# Designing a nanobody against a putative tRNA methyltransferase

The target is a putative bacterial tRNA (cytidine(34)-2'-O)-methyltransferase.

Target sequence: MNPPPQPCFNIVLVAPEIPQNTGSIGRLCVCVDAALHLIKPLGFSLDEAHLRRAGLDYWPYLNWSLYENWNDFLARNNNPENMIFCSTKTTQNLYECTLRPGDWLVFGNEGHGLPPDFYEKYADKLFTIPMPGQHARSHNLANAVSIALYEGLRQMYWSKVL

Starting nanobody, numbered sequentially along the chain: QVQLQESGGGLVQPGGSLRLSCAASGDVSGIVLMGWYRQSPGKQRELVATISKRGITNHVYSVKGRFTISRENAKNAWYLQMNSLKPEDTGVYYCHALGDDYSESWGQGTQVTVSS

Backbone model:
Amino acid sequence: MNPPPQPCFNIVLVAPEIPQNTGSIGRLCVCVDAALHLIKPLGFSLDEAHLRRAGLDYWPYLNWSLYENWNDFLARNNNPENMIFCSTKTTQNLYECTLRPGDWLVFGNEGHGLPPDFYEKYADKLFTIPMPGQHARSHNLANAVSIALYEGLRQMYWSKVL
Amino acid sequence: QVQLQESGGGLVQPGGSLRLSCAASGDVSGIVLMGWYRQSPGKQRELVATISKRGITNHVYSVKGRFTISRENAKNAWYLQMNSLKPEDTGVYYCHALGDDYSESWGQGTQVTVSS
Repeated sequence: MNPPPQPCFNIVLVAPEIPQNTGSIGRLCVCVDAALHLIKPLGFSLDEAHLRRAGLDYWPYLNWSLYENWNDFLARNNNPENMIFCSTKTTQNLYECTLRPGDWLVFGNEGHGLPPDFYEKYADKLFTIPMPGQHARSHNLANAVSIALYEGLRQMYWSKVL
Repeated sequence: QVQLQESGGGLVQPGGSLRLSCAASGDVSGIVLMGWYRQSPGKQRELVATISKRGITNHVYSVKGRFTISRENAKNAWYLQMNSLKPEDTGVYYCHALGDDYSESWGQGTQVTVSS
């Protein structure tokens, strides 16, 4: 098997609030060599015992970055063109998206989702993960990242059109 | 604060049409996303359609080709044109607005009933 591209994808968490979710996502990113990008403000300290308990043993291997705000993220990454944004406030299906190596998968926080101005700025780049259950409201952040990241990996390794 | 008022619901036969209207008042300049949700009996409220400030629309698959969301900026209003109505479209329809301050506003709902 050829070595995977590095990073296979870029996971971006905008103002994450719950350290256990970020810790679980960090572990996921190490497992598949994805990069993790954290946009302040965080709802927790990176020195917090909660983040340590959630994933300290893999944290030294994690390719991650911390940004003061969204504009800092854009500037330091040379204004990425290939971003898509996860939201429940759209109907564009994840499985209808084409995901390419190095794409930027952007997620909002647990309390409010994406920043509201993203619905103007990135209105044509939103996607949702289908929730066919009769009592569905939204996916847990770590679960949403896992689903989207592995759909991208499926397309990269298990699609005949790659 | 943003206040939303729906109108245009009612009883209609299958295959018929209705046009729902949502009028917004209050601090409407901050609205960045407008939408329609519906709640069928015994189910949770579900997204039907959205329209962005730039006019980008999204419709849930089950209504594509039958429903069209639109907006009228001068009146701070948006609409849901519902054609080829089916019994499964029956429910309470709510308009929704997302503000640039993270606030979400909901109308009180308007009943749509599709039956023979």

All structures and binding effects here are computed rather than measured, so they may be mistaken.

## Round 1

Q: The binder's Glu104, in CDR3, forms a salt bridge with the target's Lys89. What does E104Q do?

A: It is predicted to weaken binding greatly, and the model can no longer place the nanobody with confidence. Glutamine has nearly the shape of glutamate but no charge, so the attraction to Lys89 probably matters. The starting design remains the running best.

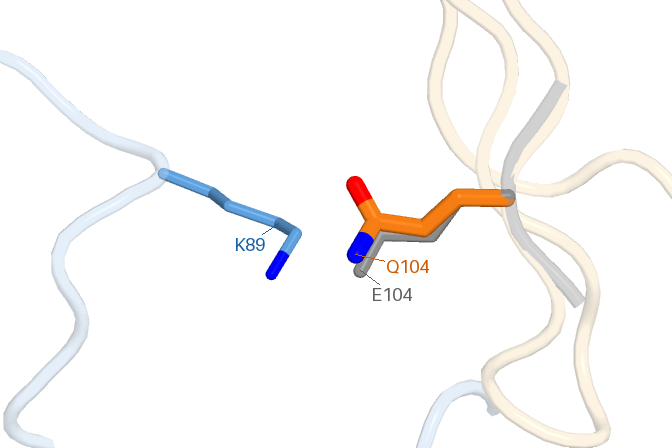
E104Q laid onto the earlier design's pose beside Lys89, with the old side chain gray, the new one orange and the target blue. Only one of the repeated predictions is pictured each time, with dashes for its possible hydrogen bonds; the discussion ignores those that don't recur across predictions.

## Round 2

Q: In the binder's CDR2, Lys53 rests against the target's Glu120. How does K53N fare?

A: It comes out behind in the prediction and is dropped. No reliable pose emerges. Asparagine may fit poorly here, but there are no modelled contacts to show why.

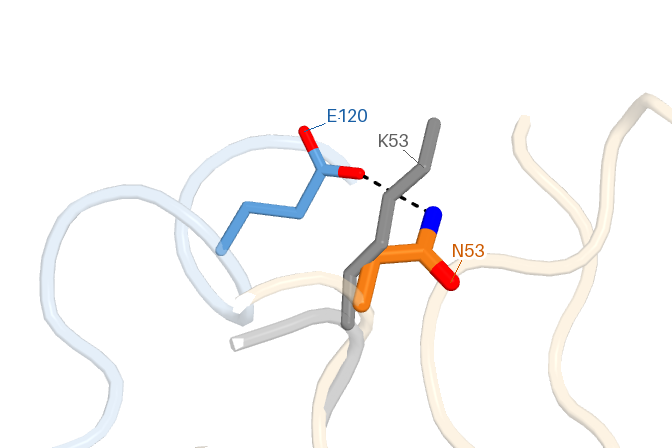
K53N beside the target's Glu120.

## Round 3

Q: Leu98 of the binder's CDR3 lies against the target's Lys89, Pro116 and Tyr119. What follows from L98F?

A: The substitution is predicted to strengthen binding, and the variant becomes the running best. Phe98 touches the same residues, while the binder's framework Gln44 stops packing against the target's His135. A broad aromatic ring probably covers the proline, the tyrosine and the lysine's carbon chain more fully than leucine does.

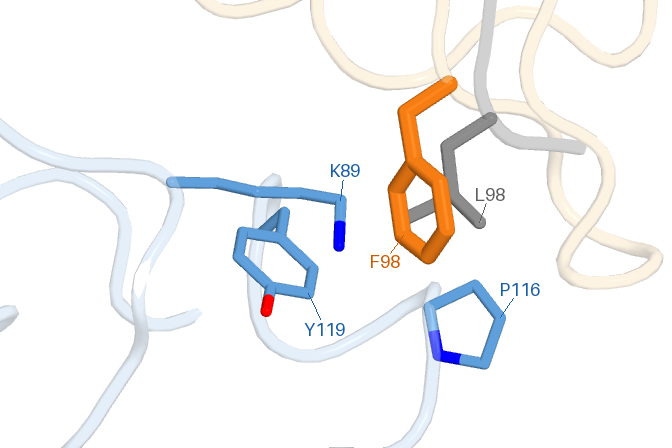
L98F among the target's Lys89, Pro116 and Tyr119.

## Round 4

Q: The binder's Asn58, in CDR2, touches the target's Thr91, and Tyr102, in CDR3, lies across the target's His112, Pro115 and Pro116. What happens with N58G and Y102K?

A: The pair falls far behind in the prediction and is discarded. Gly58 hardly reaches Thr91, and Lys102 keeps His112 and Pro116 but not Pro115. A flexible lysine may be a poor replacement for a flat ring, though either substitution could be responsible.

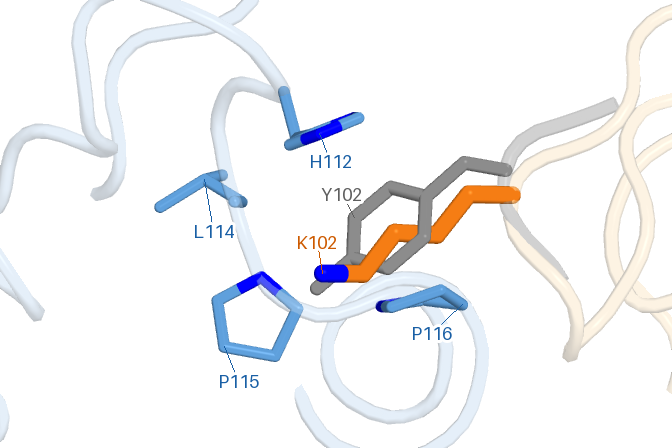
Y102K with the target's His112, Leu114, Pro115 and Pro116.

## Round 5

Q: Thr50 in the binder's CDR2 only grazes the target's Lys89, the salt-bridge partner of the binder's Glu104. What is the effect of T50D with E104W?

A: Together they are predicted to be very harmful, and neither is kept. The pose becomes uncertain. Tryptophan removes the charge at 104, as glutamine did, and adds bulk. An acid at 50 does not appear to compensate and may carry its own cost.

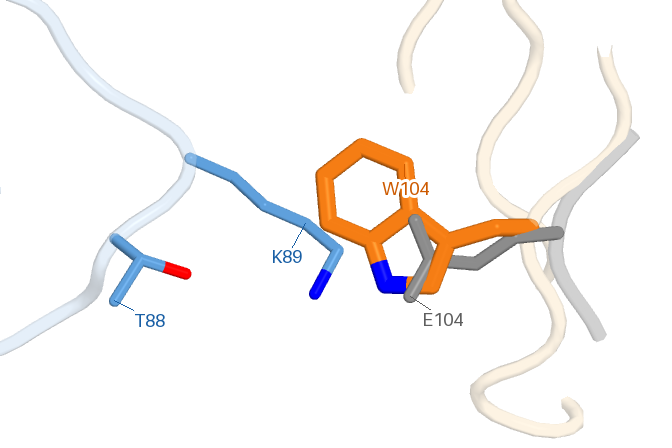
E104W laid onto the earlier design's pose, near the target's Thr88 and Lys89.

## Round 6

Q: In the running best, the binder's CDR3 residues His96 and Asp100 just brush the target's Lys89 and Pro116, respectively. How do H96A and D100E turn out?

A: Predicted binding weakens sharply, so the running best stands. There is no dependable pose, and such light contacts do not explain the loss. His96 might support the shape of the loop, but this pair cannot establish that.

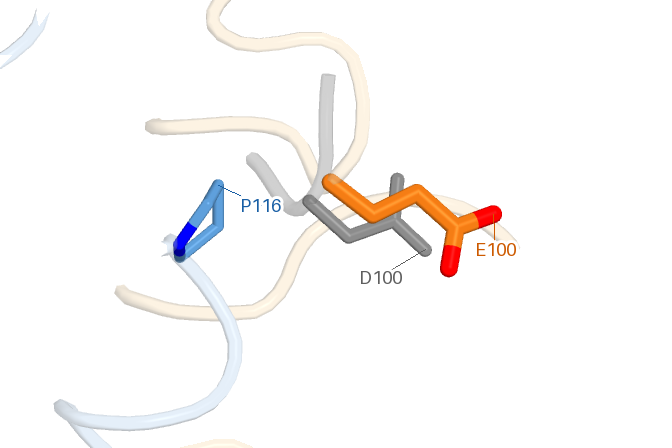
D100E near the target's Pro116.

## Round 7

Q: The binder's Phe98 covers the target's Lys89, Pro116 and Tyr119, while its Tyr102 covers His112, Pro115 and Pro116. What comes of F98L with Y102G?

A: This variant lands far behind in the prediction and is set aside. The model finds no convincing placement for it. Leu98 supported a pose in the starting design, so suspicion also falls on Gly102, which removes a ring from the target's prolines and may loosen CDR3.

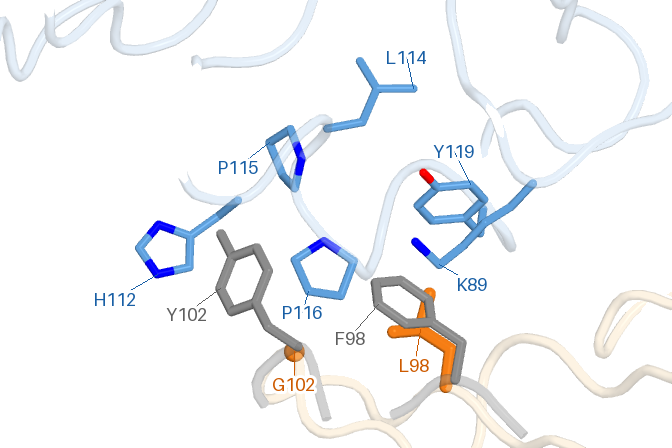
F98L and Y102G with the target's Lys89, His112, Pro115, Pro116 and Tyr119.

## Round 8

Q: The binder's Thr50 sits at the fringe of the target's Lys89, and its Glu104 pairs with that lysine's charge. What about T50E with E104D?

A: The combination is predicted to weaken binding severely and is not kept. Again the pose is unresolved. A shorter acid at 104 might miss the lysine, or glutamate at 50 might bury a charge where threonine fitted comfortably. This round cannot separate the two.

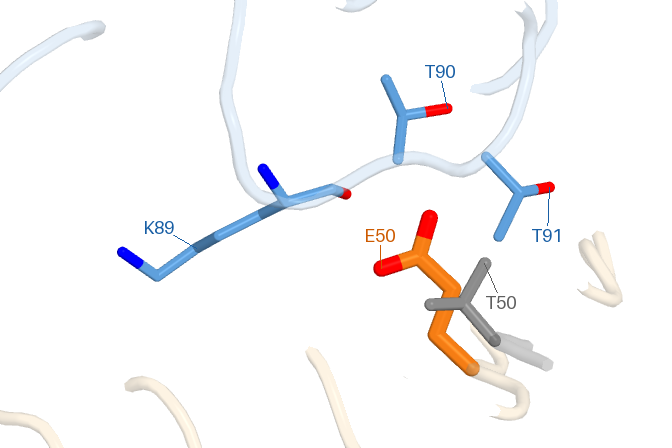
T50E near the target's Lys89, Thr90 and Thr91.

## Round 9

Q: Ser52 in the binder's CDR2 lightly touches the target's Tyr119 and Ala123, and Asp100 in CDR3 skims the target's Pro116. Where do S52T and D100N leave the design?

A: It comes out ahead in the prediction, and both substitutions enter the running best. Thr52 hydrogen-bonds to the target's Glu120, as do the backbones of the binder's Lys53 and Arg54. Side-chain packing is lost between Lys53 and Glu120, and between the binder's Ile56 and the target's Asp124. Asn100 still only skims Pro116.

Branched threonine may steady the loop around Glu120, although removing the charge at 100 could contribute too.

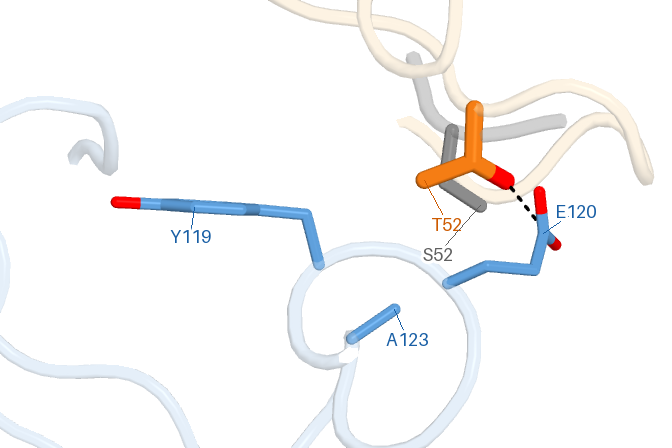
S52T with the target's Tyr119, Glu120 and Ala123.

## Round 10

Q: The binder's Lys53 now meets the target's Glu120 through its backbone, and Phe98 still lies on the target's Lys89, Pro116 and Tyr119. What do K53L and F98Y do?

A: They are predicted to be harmful, and the running best is unchanged. Leu53 keeps the backbone bond and Tyr98 keeps the same neighbours, so the contacts offer no explanation. An exposed leucine or a partly buried hydroxyl could be the cost.

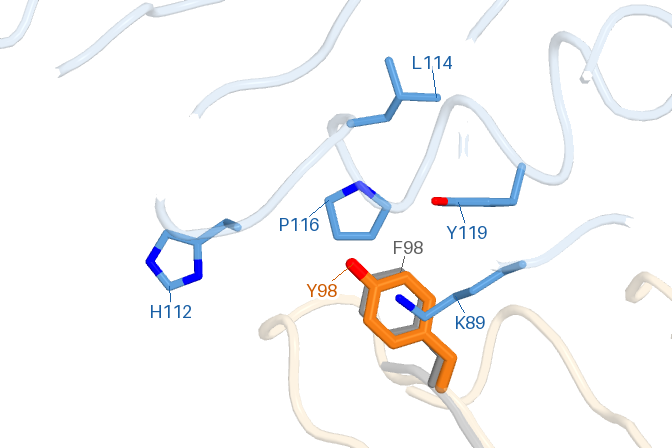
F98Y with the target's Lys89, His112, Leu114, Pro116 and Tyr119.

## Round 11

Q: In the binder's CDR2, Arg54 leans on the target's Glu120 and bonds to it through the backbone, while Ile56 touches the target's Ala123. How does R54K with I56K compare?

A: The pair is predicted to strengthen binding, and both lysines are carried forward. Each keeps the contacts of the residue it replaces. Extra positive charge may suit a surface bearing the target's Glu120 and Asp124, but no new salt bridge appears, and neither substitution can take the credit alone.

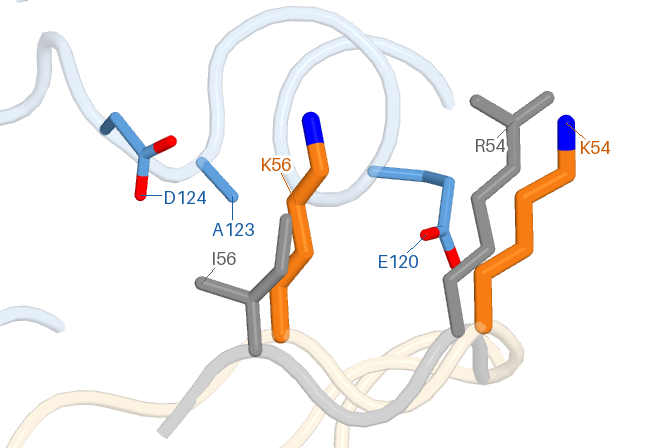
R54K and I56K near the target's Glu120, Ala123 and Asp124.

## Round 12

Q: The binder's Thr52 both hydrogen-bonds to and presses against the target's Glu120, and its Tyr102 spans the target's His112, Pro115 and Pro116. What results from T52S with Y102L?

A: The variant comes out far behind in the prediction and is dropped. Ser52 retains the hydrogen bond without the packing, and Leu102 touches His112 and Pro116 but not Pro115. Losing threonine's methyl group, tyrosine's ring or both may loosen the fit.

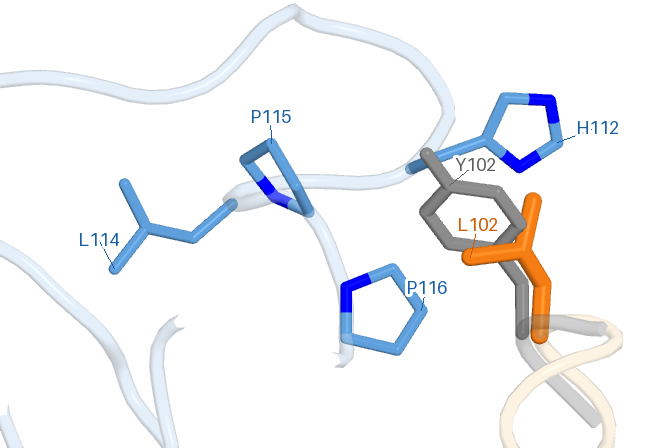
Y102L with the target's His112, Leu114, Pro115 and Pro116.

## Round 13

Q: Lys53 of the binder makes a backbone hydrogen bond to the target's Glu120. What does K53H do?

A: It is predicted to be harmless, with no clear gain, so Lys53 stays. His53 makes the same bond, which needs no particular side chain. A full positive charge therefore seems unnecessary here, at least in this version of the loop.

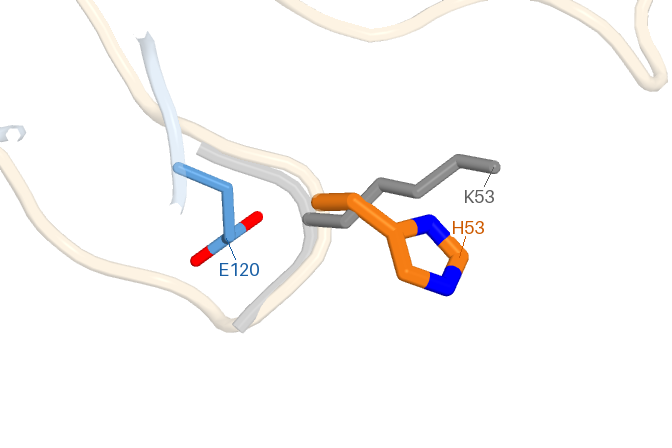
K53H beside the target's Glu120.

## Round 14

Q: The binder's Glu104 lies along the target's Lys89 and forms a salt bridge with it. What happens with E104D alone?

A: The variant comes out about level in the prediction, and the running best keeps Glu104. Asp104 gives up the packing but preserves the salt bridge, suggesting that charge matters more than length. This makes T50E the likelier cause of the loss in round 8, although the design has changed since then.

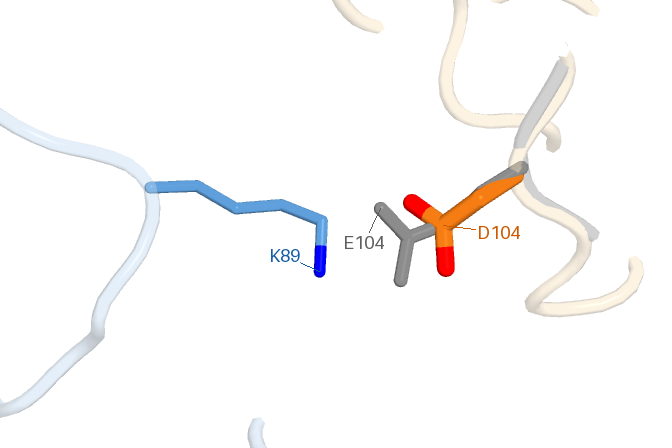
E104D beside the target's Lys89.

## Round 15

Q: Leu33 in the binder's CDR1 contacts the target's Lys89 and Tyr119, which the binder's Phe98 also touches along with Pro116. How do L33M and F98G fare?

A: They are predicted to be strongly harmful and are discarded. No trustworthy pose remains. Glycine at 98 probably leaves a hollow in the hydrophobic contact, while the effect of methionine at 33 cannot be read separately.

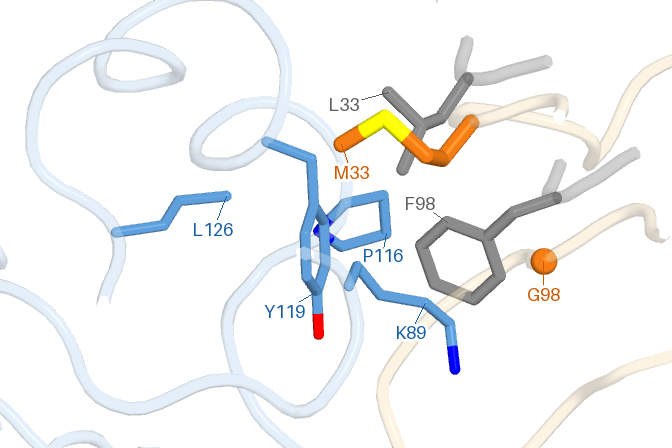
L33M and F98G with the target's Lys89, Pro116, Tyr119 and Leu126.

## Round 16

Q: The binder's Thr52 holds the target's Glu120 by a hydrogen bond and packing, and its Lys56 rests on the target's Ala123. What follows from T52G with K56T?

A: Predicted binding is much weaker, so neither is adopted. Thr56 still touches Ala123, but Gly52 makes no lasting contact. The binder's Lys53 and Lys54 lose their backbone bonds to Glu120, and Lys53 packs against it instead. This fits the idea that Thr52 organizes the loop, though the lost charge at 56 may also count.

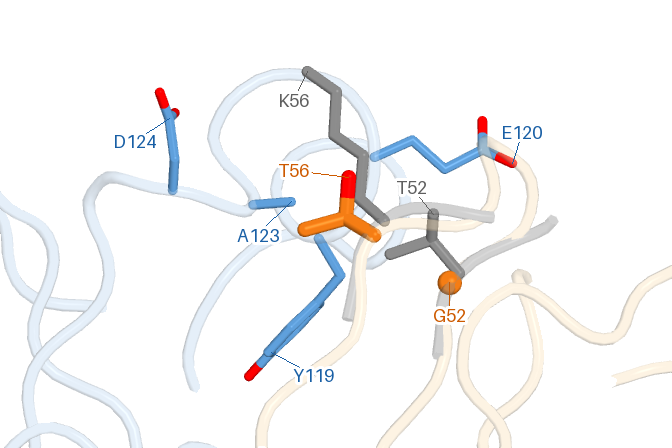
T52G and K56T with the target's Tyr119, Glu120, Ala123 and Asp124.

## Round 17

Q: Gly99 in the binder's CDR3 scarcely meets the target's Pro116, while Tyr102 lies over the target's His112, Pro115 and Pro116. What is the effect of G99R with Y102H?

A: The pair is predicted to be roughly neutral, and the running best stays. Arg99 remains peripheral. His102 loses Pro115, but packs against His112 and Pro116 and hydrogen-bonds to the His112 backbone. The binder's Lys56 also gains a bond to the backbone of the target's Glu120. A smaller polar ring can apparently stand in for tyrosine, at least alongside Arg99.

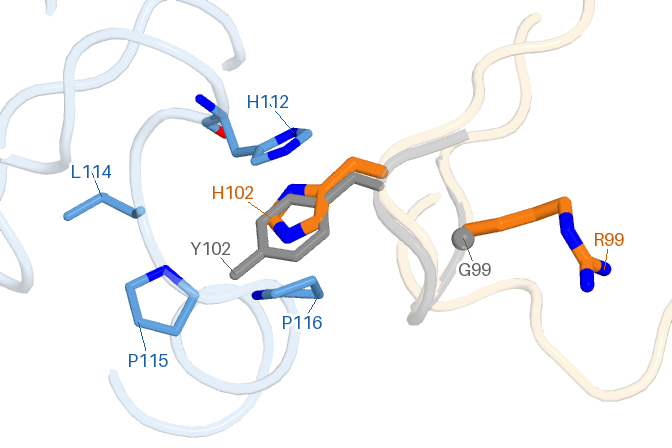
G99R and Y102H with the target's His112, Leu114, Pro115 and Pro116.

## Round 18

Q: The binder's Leu33 sits against the target's Lys89 and Tyr119, and its Tyr102 against His112, Pro115 and Pro116. What do L33Y and Y102L do together?

A: They finish far behind in the prediction and are not kept. The model cannot settle on a pose. Tyr33 may crowd the neighbouring Phe98, but Leu102 also featured in the large loss of round 12, so either could be responsible.

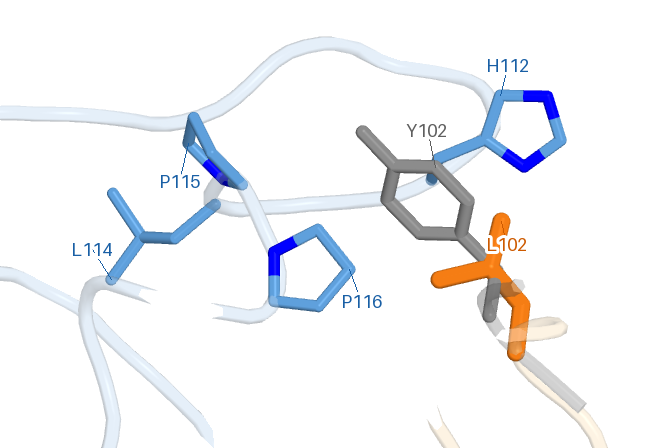
Y102L near the target's His112, Leu114, Pro115 and Pro116.

## The overall best design

The design from round 11 is the overall best, carrying S52T, R54K, I56K, L98F and D100N. It comes out far ahead of the start in the prediction, with a confidently modelled interface.

Final sequence: QVQLQESGGGLVQPGGSLRLSCAASGDVSGIVLMGWYRQSPGKQRELVATITKKGKTNHVYSVKGRFTISRENAKNAWYLQMNSLKPEDTGVYYCHAFGNDYSESWGQGTQVTVSS

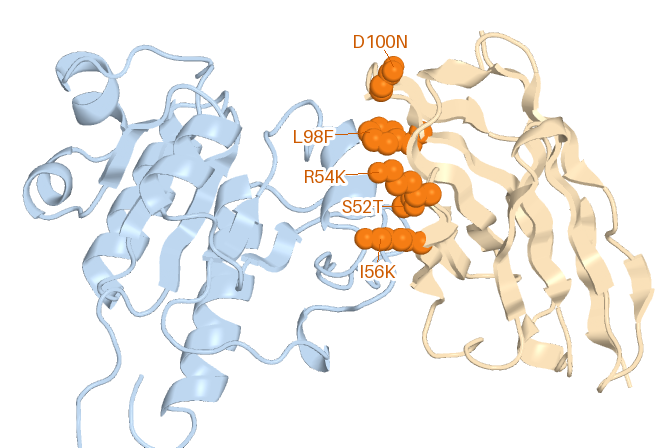
The final complex, with the target pale blue, the binder pale orange and the side chains that differ from the start as orange spheres.

## What this target wants from a binder

The predictions favor an acid at binder position 104, either glutamate or aspartate, to pair with the target's Lys89. Beside it, they favor hydrophobic cover for the target's Lys89, Pro116 and Tyr119, with phenylalanine preferred to leucine at 98 and Leu33 left in place. Position 102 appears to want a ring, tyrosine or possibly histidine, against the target's His112 and Pro116.

In CDR2, the favored arrangement has Thr52 and the backbones of 53 and 54 hydrogen-bonding to the target's Glu120. Lysine or histidine serves at 53, and lysines at 54 and 56 are favored as a pair. The binder's Leu47, Asn58, His59 and Val60 add contacts around the target's Thr91, though none was tested alone.

The predictions argue against removing the charge at 104 and, in the starting loop, against asparagine at 53. With less certainty, since these substitutions came in pairs, they also disfavor an acid at 50, glycine at 52 or 98, and a side chain without a ring at 102.